Interviewer: The target is a replicative helicase inhibitor G39P N-terminal domain-containing protein from Leucobacter, possibly just one domain of it: MKKSEVAKLLAIVSAFDHRRVAAEHVEAWAAVIGHLPFGDAEEAVRRHLQTSHEWLMPVHVVEGVAALRRERAWEPPVLTPEERQLCAAAGVPAEEFVERRDEPGWVDHLRGKWLGIEQ

The starting binder is a nanobody, numbered sequentially along its chain rather than by an antibody scheme: QVQLVESGGGSVQAGGSLRLSCAASGYISDDYAYAWFRQAPGKGDERVAVIASSLGLRNYADSVKGRFTISQDNAKNTVYLQMNSLKPEDTALYYCASEGVDEDGDYTENWGQGTQVTVSS

This is the structural model for those sequences.
């Protein structure tokens, strides 16, 4: 992120905890968080201000961004061998199956359509 | 580079309501944070409310929670303080402040001159 974006984050933090902000603080924070994307750092600041009484330090931004990245890397379970076989037989994309497998009756309808699987 | 002008102050009886406005002009960004402060006679400054609309965040001093509401109208570049259930101890000079970055990207803060609120019993 740009140095001006670090200054924006510090302005928000200062508005909530009344800390003084000078050019040396912007430089010090830029040295720790400047490599992070602004959008992620902004969300980490928002979450911290909403959920914590701790004095916000640059490390909280780093840790908050790491948590956001772990959340984005999470994926739903892949299909079981039986579900994969049903998708192949019915011509249903795996992505659609994952979205719809919890709809009442939908999986049973797919099985009924391909009679030799359900029966 | 931001100018802040408060209005809406005046005299009101205890239990009454007032709405303060803080009109911002000059270089304005959506990411500015705004605060309302008050200074009562013989007392130091108290930050009564803060808003950072870009983050959807607000906070209030304990002394005004449930009675005061800060809000922002970006189309008008105006921040409001709705003050309900006013008490004599709310009597003070109320002023707004902004924090953000200027046109050059450097940290900046700005202060208004204030508007007087007087609550009589």
């Amino acid at each position: 992120m740009k140095k001006s974006e670090v200054a924006k984050l510090l302005a928000i933090v200062s508005a909530f905890d009344h800390r003084r902000v000078a050019a040396e603080h912007v430089e010090a924070w830029a040295a720790v968080i400047g490599h992070l994307p602004f959008g992620d750092a902004e969300e980490a600041v928002r979450r911290h201000l909403q959920t914590s009484h701790e004095w916000l330090m640059p490390v909280h931004v780093v840790e908050g961004v790491a948590a956001l990245r772990r959340e984005r890397a999470w994926e739903p379970p892949v299909l079981t061998p039986e579900e994969r076989q049903l998708c192949a037989a019915a011509g249903v994309p795996a992505e659609e199956f994952v979205e719809r497998r919890d709809e009442p009756g939908w999986v049973d309808h797919l099985r009924g359509k391909w009679l030799g699987i359900e029966q | 580079q931001v100018q802040l002008v408060e209005s809406g102050g005046g005299s009101v009886q205890a239990g009454g309501s007032l709405r303060l406005s803080c009109a911002a002009s000059g270089y304005i960004s959506d990411d500015y944070a705004y605060a309302w402060f008050r200074q009562a006679p013989g007392k130091g400054d108290e930050r009564v409310a803060v808003i950072a609309s870009s983050l959807g965040l607000r906070n209030y001093a304990d002394s005004v929670k449930g009675r005061f509401t800060i809000s922002q109208d970006n189309a008008k570049n105006t921040v409001y303080l709705q003050m309900n259930s006013l008490k004599p101890e709310d009597t003070a000079l109320y002023y707004c402040a902004s924090e953000g970055v200027d046109e050059d990207g450097d940290y900046t803060e700005n202060w208004g001159q204030g508007t007087q609120v007087t609550v009589s019993s």

Where does it sit?

Designer: The structures and effects described here are all computed predictions, not measurements. The site is mostly helical. One stretch of the target presents Ala7, Lys8, Ala11, Ile12, Ser14, Ala15 and Phe16, followed by His18 and Val21 in a loop. Another contributes Glu42, Arg46, Leu49 and Gln50. The nanobody's CDR2 gathers around Phe16, its CDR3 lies along the first stretch, and its framework reaches His18.

Interviewer: Each step modifies the best design so far, the parent. What does Asn59Gln in CDR2 do?

Designer: It is predicted to be beneficial and becomes part of the parent. Both amides rest against the target's Phe16, so the contacts alone don't explain the gain. Glutamine's extra methylene may let it settle more comfortably against the ring.

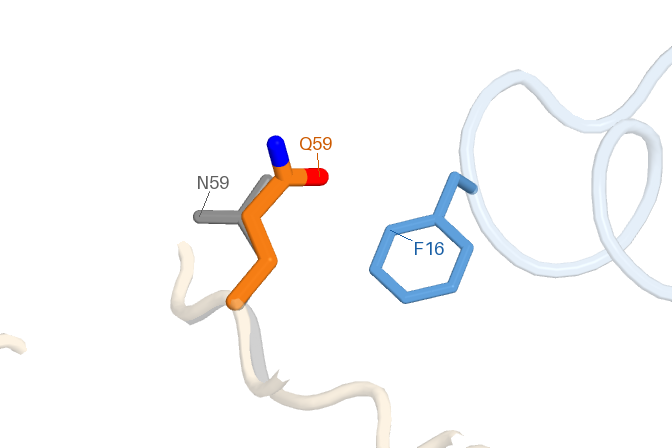
Asn59Gln beside target Phe16, with the old side chain in gray, the new one in orange and target residues in blue. Each close-up shows one of several predicted models, with close polar atoms joined by dashes; only those that persist from model to model count as bonds in the text.

Interviewer: What about Glu99Val in CDR3?

Designer: That ranks far worse. Glu99 lies against the target's Ala11, Ser14 and Ala15, with hydrogen bonds to Ser14 and the Ala15 backbone. With valine, no reliable binding arrangement emerges. A short, branched side chain probably cannot span this surface, and it offers no polar group in compensation.

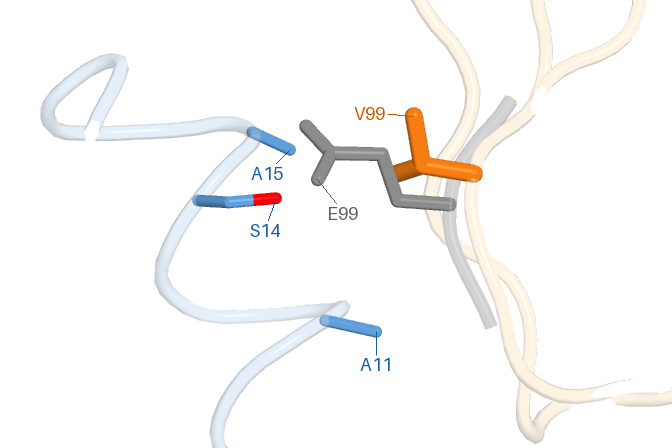
Glu99Val with target Ala11, Ser14 and Ala15.

Interviewer: And Gly105Arg, in the same loop?

Designer: It underperforms badly in silico. Gly105 only grazes the target's Ser4 and Ala7, yet the arginine variant cannot be placed with confidence. The long, charged side chain may crowd the target, or the loop may need glycine's backbone freedom.

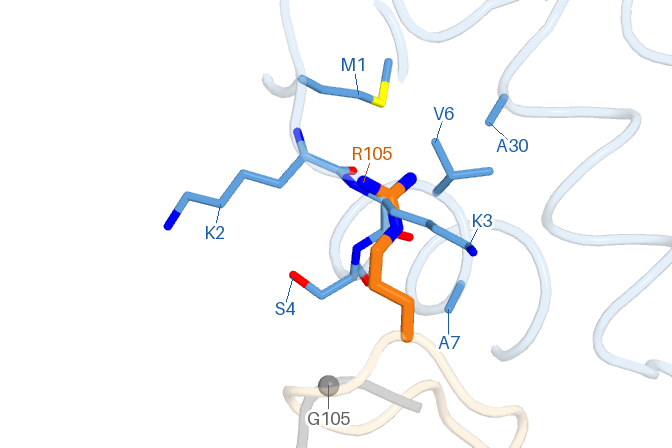
Gly105Arg laid onto the parent's pose, near target residues including Lys3, Ser4 and Ala7.

Interviewer: Tyr107Phe removes just a hydroxyl from CDR3. How does it fare?

Designer: It ranks far below the parent. Tyr107 contacts the target's Ala11 and Val21, and with phenylalanine the modelled complex becomes uncertain. The hydroxyl has no hydrogen bond to the target in this parent, so the contacts leave the drop unexplained.

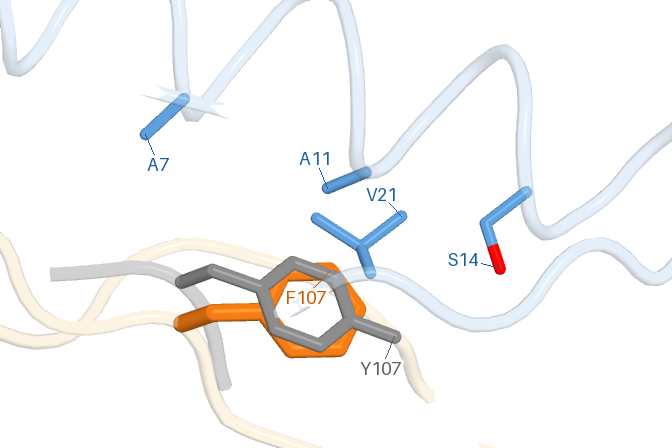
Tyr107Phe with target Ala7, Ala11, Ser14 and Val21.

Interviewer: What happens with Ala52Phe in CDR2?

Designer: The prediction is strongly deleterious. Ala52 tucks its methyl group against the target's Phe16, whereas the variant finds no dependable pose. Two aromatic rings can pack well together, but only if there is room, and here there seems to be little.

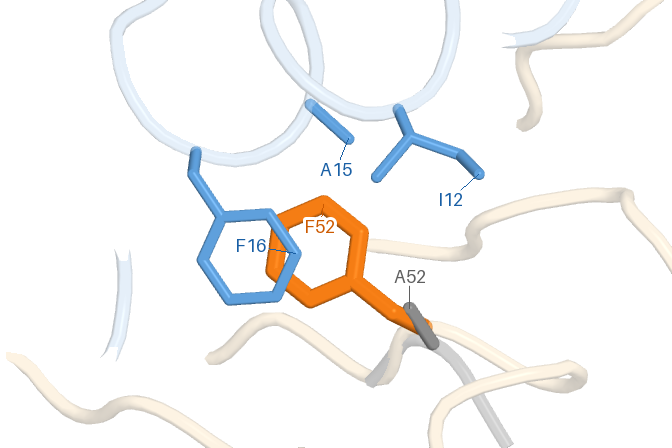
Ala52Phe superimposed on the parent's pose, with target Ile12, Ala15 and Phe16.

Interviewer: How about Tyr107Ser?

Designer: It ranks much worse. Serine keeps a hydroxyl but gives up the ring that covers the target's Ala11 and Val21, and the binder's placement becomes unreliable. It is probably too small and polar for that nonpolar patch.

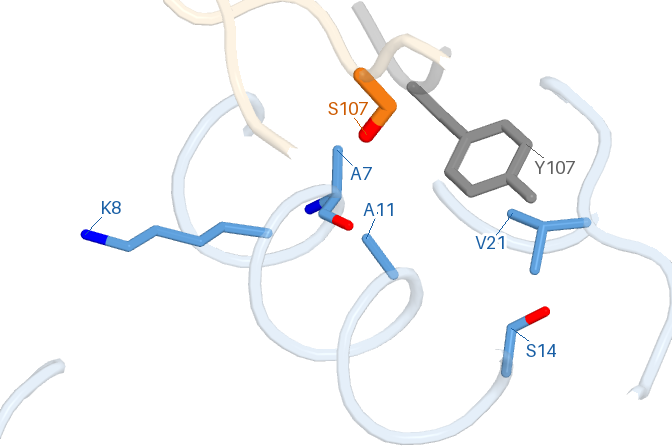
Tyr107Ser laid onto the parent's pose, with target residues including Ala11, Ser14 and Val21.

Interviewer: And Val50Trp in CDR2?

Designer: It underperforms by a wide margin. Val50 fits against the target's Ala15 and Phe16, while tryptophan yields no convincing complex. Its bulky indole likely holds the two surfaces apart. The parent still carries only Asn59Gln.

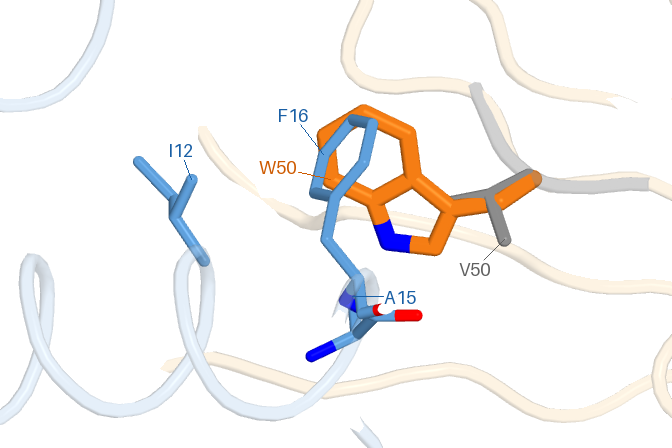
Val50Trp placed on the parent's pose, with target Ile12, Ala15 and Phe16.

Interviewer: What does Glu99Tyr do?

Designer: It outperforms the parent in silico and is carried forward. Tyrosine keeps the packing on the target's Ala11, Ser14 and Ala15 but loses glutamate's hydrogen bonds. Meanwhile, the binder's Tyr107 gains a hydrogen bond to Ser14. A broad ring plausibly covers these small residues well and avoids burying a charge. Set beside valine, it suggests that reach matters more here than glutamate's particular bonds.

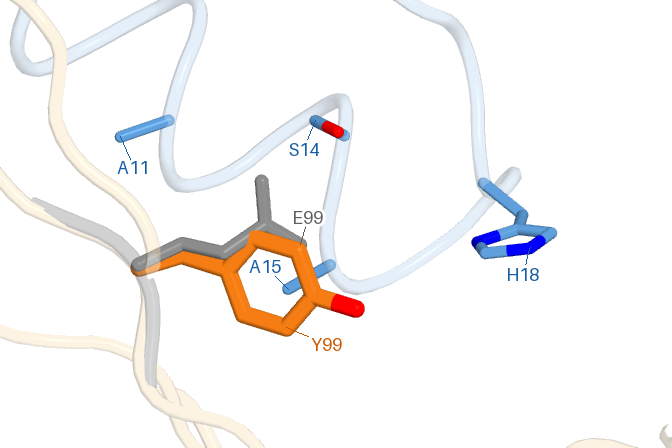
Glu99Tyr with target Ala11, Ser14, Ala15 and His18.

Interviewer: What comes of Ala33Tyr/Gln59Asn/Tyr107Phe together?

Designer: The combination is predicted to be about neutral, so the parent stays. In CDR1, Ala33 only brushes the target's Ile12 and Ala15, whereas Tyr33 sits against Ala11 and Ile12. Asn59 still contacts the target's Phe16. Phe107 gives up the hydrogen bond to Ser14 but adds Leu10 to its contacts with Ala11, Ser14 and Val21. Gains and losses may cancel. Phenylalanine at 107 is now tolerated, perhaps because Tyr99 or Tyr33 supports that side of the interface.

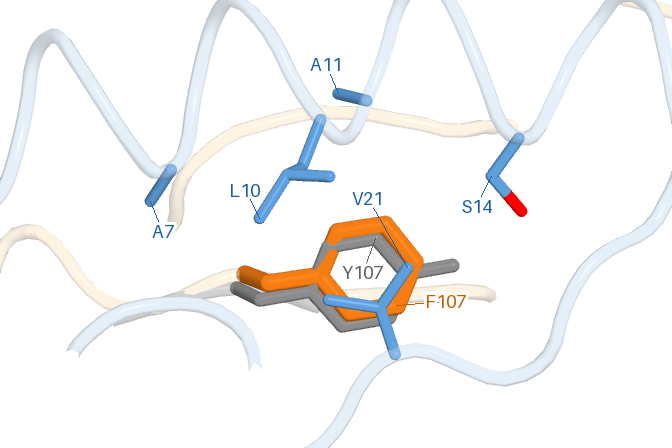
Tyr107Phe, one of the combined substitutions, with target Ala7, Leu10, Ala11, Ser14 and Val21.

Interviewer: How does Leu57Gly in CDR2 rank?

Designer: Far worse than the parent. Leu57 nestles among the target's Phe16, Arg46, Leu49 and Gln50. Glycine retains only a glancing contact with Phe16, and the binder shifts position. The leucine appears to be an anchor between the two stretches of the site, since even arginine and glutamine offer nonpolar stems to pack against.

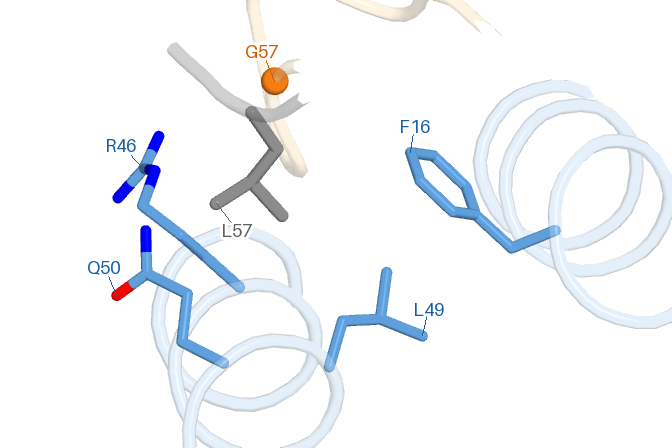
Leu57Gly with target Phe16, Arg46, Leu49 and Gln50.

Interviewer: And Val50Tyr?

Designer: It is predicted to be strongly deleterious. Valine's snug contact with the target's Ala15 and Phe16 gives way to an uncertain pose, as it does with tryptophan. Both results suggest a space too tight for an aromatic ring.

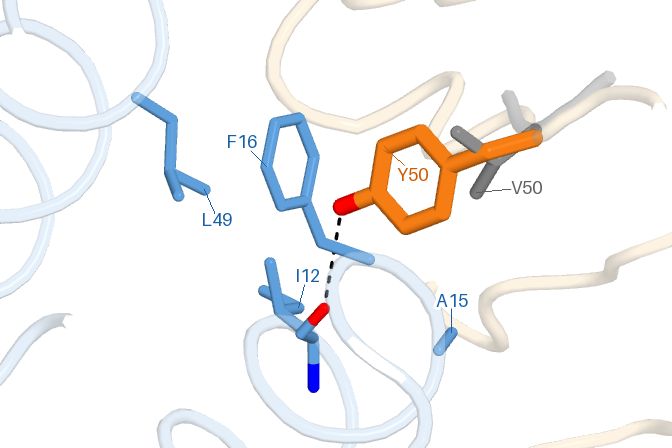
Val50Tyr with target Ile12, Ala15, Phe16 and Leu49.

Interviewer: What about Tyr107His?

Designer: It ranks worse. Histidine still reaches the target's Ala11 and Val21 but loses both the packing and the hydrogen bond at Ser14. The binder's Tyr99 also loses contact with Ala11. The smaller, more polar ring seems to fill this patch less well and may unsettle its neighbor.

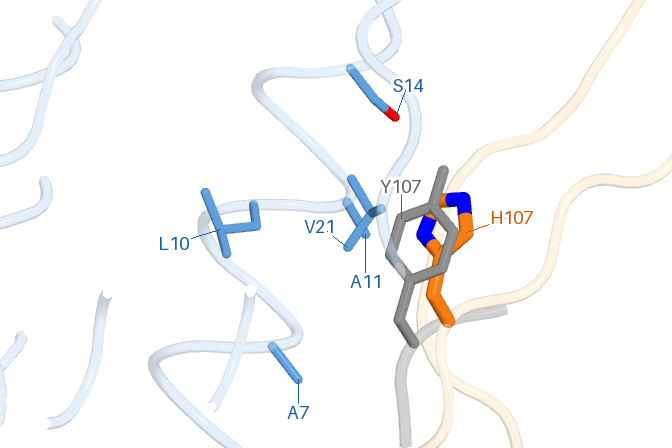
Tyr107His with target Ala7, Leu10, Ala11, Ser14 and Val21.

Interviewer: How does Ala33Tyr/Ser54Asn/Tyr107Phe fare?

Designer: It outperforms in silico and becomes the new parent. Tyr33 again turns a marginal contact into packing on the target's Ala11 and Ile12. Phe107 again loses the Ser14 hydrogen bond while extending to Leu10. In CDR2, Ser54 skims the target's Ile12 and Glu42, and Asn54 skims only Glu42. Fuller coverage of the nonpolar helix face is a plausible reason for the gain, but no single substitution can take the credit. This design differs from the neutral combination both in having Asn54 and in keeping Gln59, and either could matter.

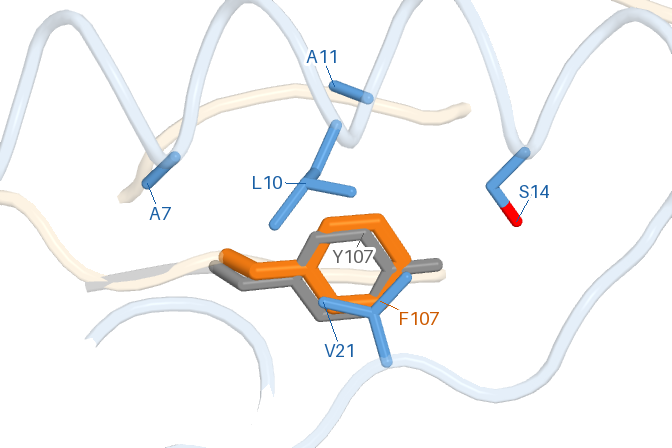
Tyr107Phe, part of this combination, with target Ala7, Leu10, Ala11, Ser14 and Val21.

Interviewer: What does Val50Asn do?

Designer: Its predicted effect is roughly neutral, and the parent keeps valine. Asparagine preserves the contacts with the target's Ala15 and Phe16, although the binder's framework Arg47 no longer rests on Phe16. A polar residue of similar size is tolerated where large rings are not, so size appears to matter more than hydrophobicity here.

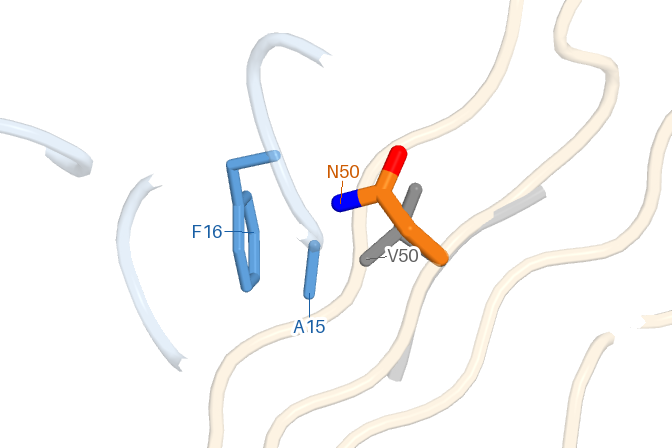
Val50Asn with target Ala15 and Phe16.

Interviewer: And Leu55Phe in CDR2?

Designer: It ranks far worse. Leu55 contacts the target's Ile12, Glu42 and Arg46. Phenylalanine keeps these, adds Val45 and makes a hydrogen bond from its backbone to Arg46. The contacts therefore don't account for the result. The rigid ring may fit only with strain, and touching more of the target need not mean fitting it better.

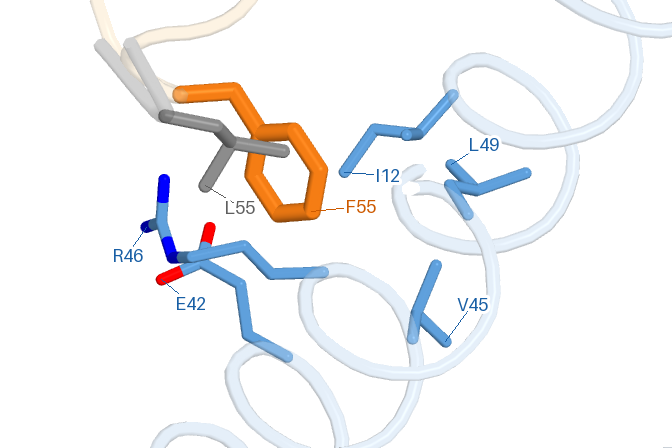
Leu55Phe with target Ile12, Glu42, Val45, Arg46 and Leu49.

Interviewer: What about Leu55Ala?

Designer: It underperforms heavily in silico. Alanine loses the target's Ile12 and Glu42 and hardly reaches Arg46, probably leaving a gap. With a larger and a smaller residue both faring poorly, this position seems to call for leucine's size and shape.

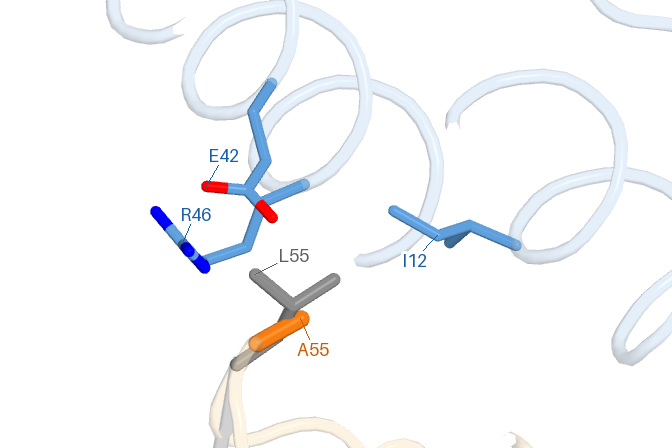
Leu55Ala with target Ile12, Glu42 and Arg46.

Interviewer: Which design comes out best overall?

Designer: The one carrying Ala33Tyr/Ser54Asn/Asn59Gln/Glu99Tyr/Tyr107Phe. It ranks far better than the start, and its interface is predicted with confidence. Its sequence is: QVQLVESGGGSVQAGGSLRLSCAASGYISDDYYYAWFRQAPGKGDERVAVIASNLGLRQYADSVKGRFTISQDNAKNTVYLQMNSLKPEDTALYYCASYGVDEDGDFTENWGQGTQVTVSS

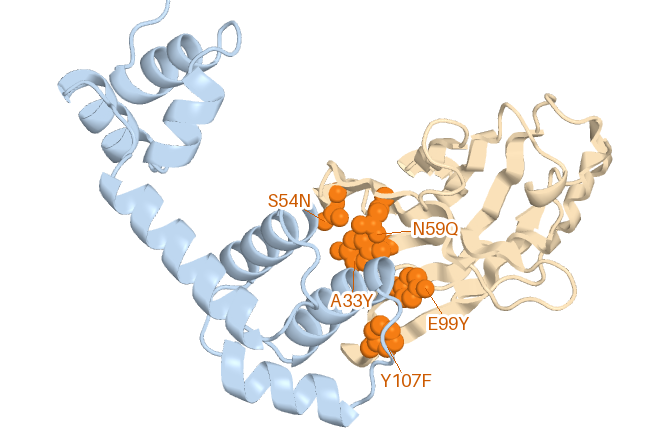
The whole final complex, with the target in pale blue, the binder in pale orange and side chains that differ from the start as orange spheres.

Interviewer: So what does this target want from a binder?

Designer: The predictions favor a closely fitted collar around the target's Phe16. That means compact binder residues at 50 and 52, glutamine at 59, and leucines at 55 and 57 reaching toward the target's Arg46 and its neighbors.

Along the flatter face around the target's Ala11, Ser14 and Ala15, they favor aromatic cover. Tyr99 helps on its own and, in the final model, hydrogen-bonds to the target's His18. Tyr33 and Phe107 are supported only in combination, alongside Asn54.

Other contacts persist without being tested by substitution. The binder's Asp31 forms a salt bridge with the target's Lys8, Val101 lies against Ala7 and Lys8, Phe37 meets His18, and Arg47 hydrogen-bonds to the backbone of Ala15 and Phe16.

The predictions argue against aromatic rings at binder positions 50, 52 and 55, against trimming either leucine, and against valine at 99 or arginine at 105. At 107 they disfavor serine and histidine, and phenylalanine is accepted only when Tyr33 and Tyr99 are also present.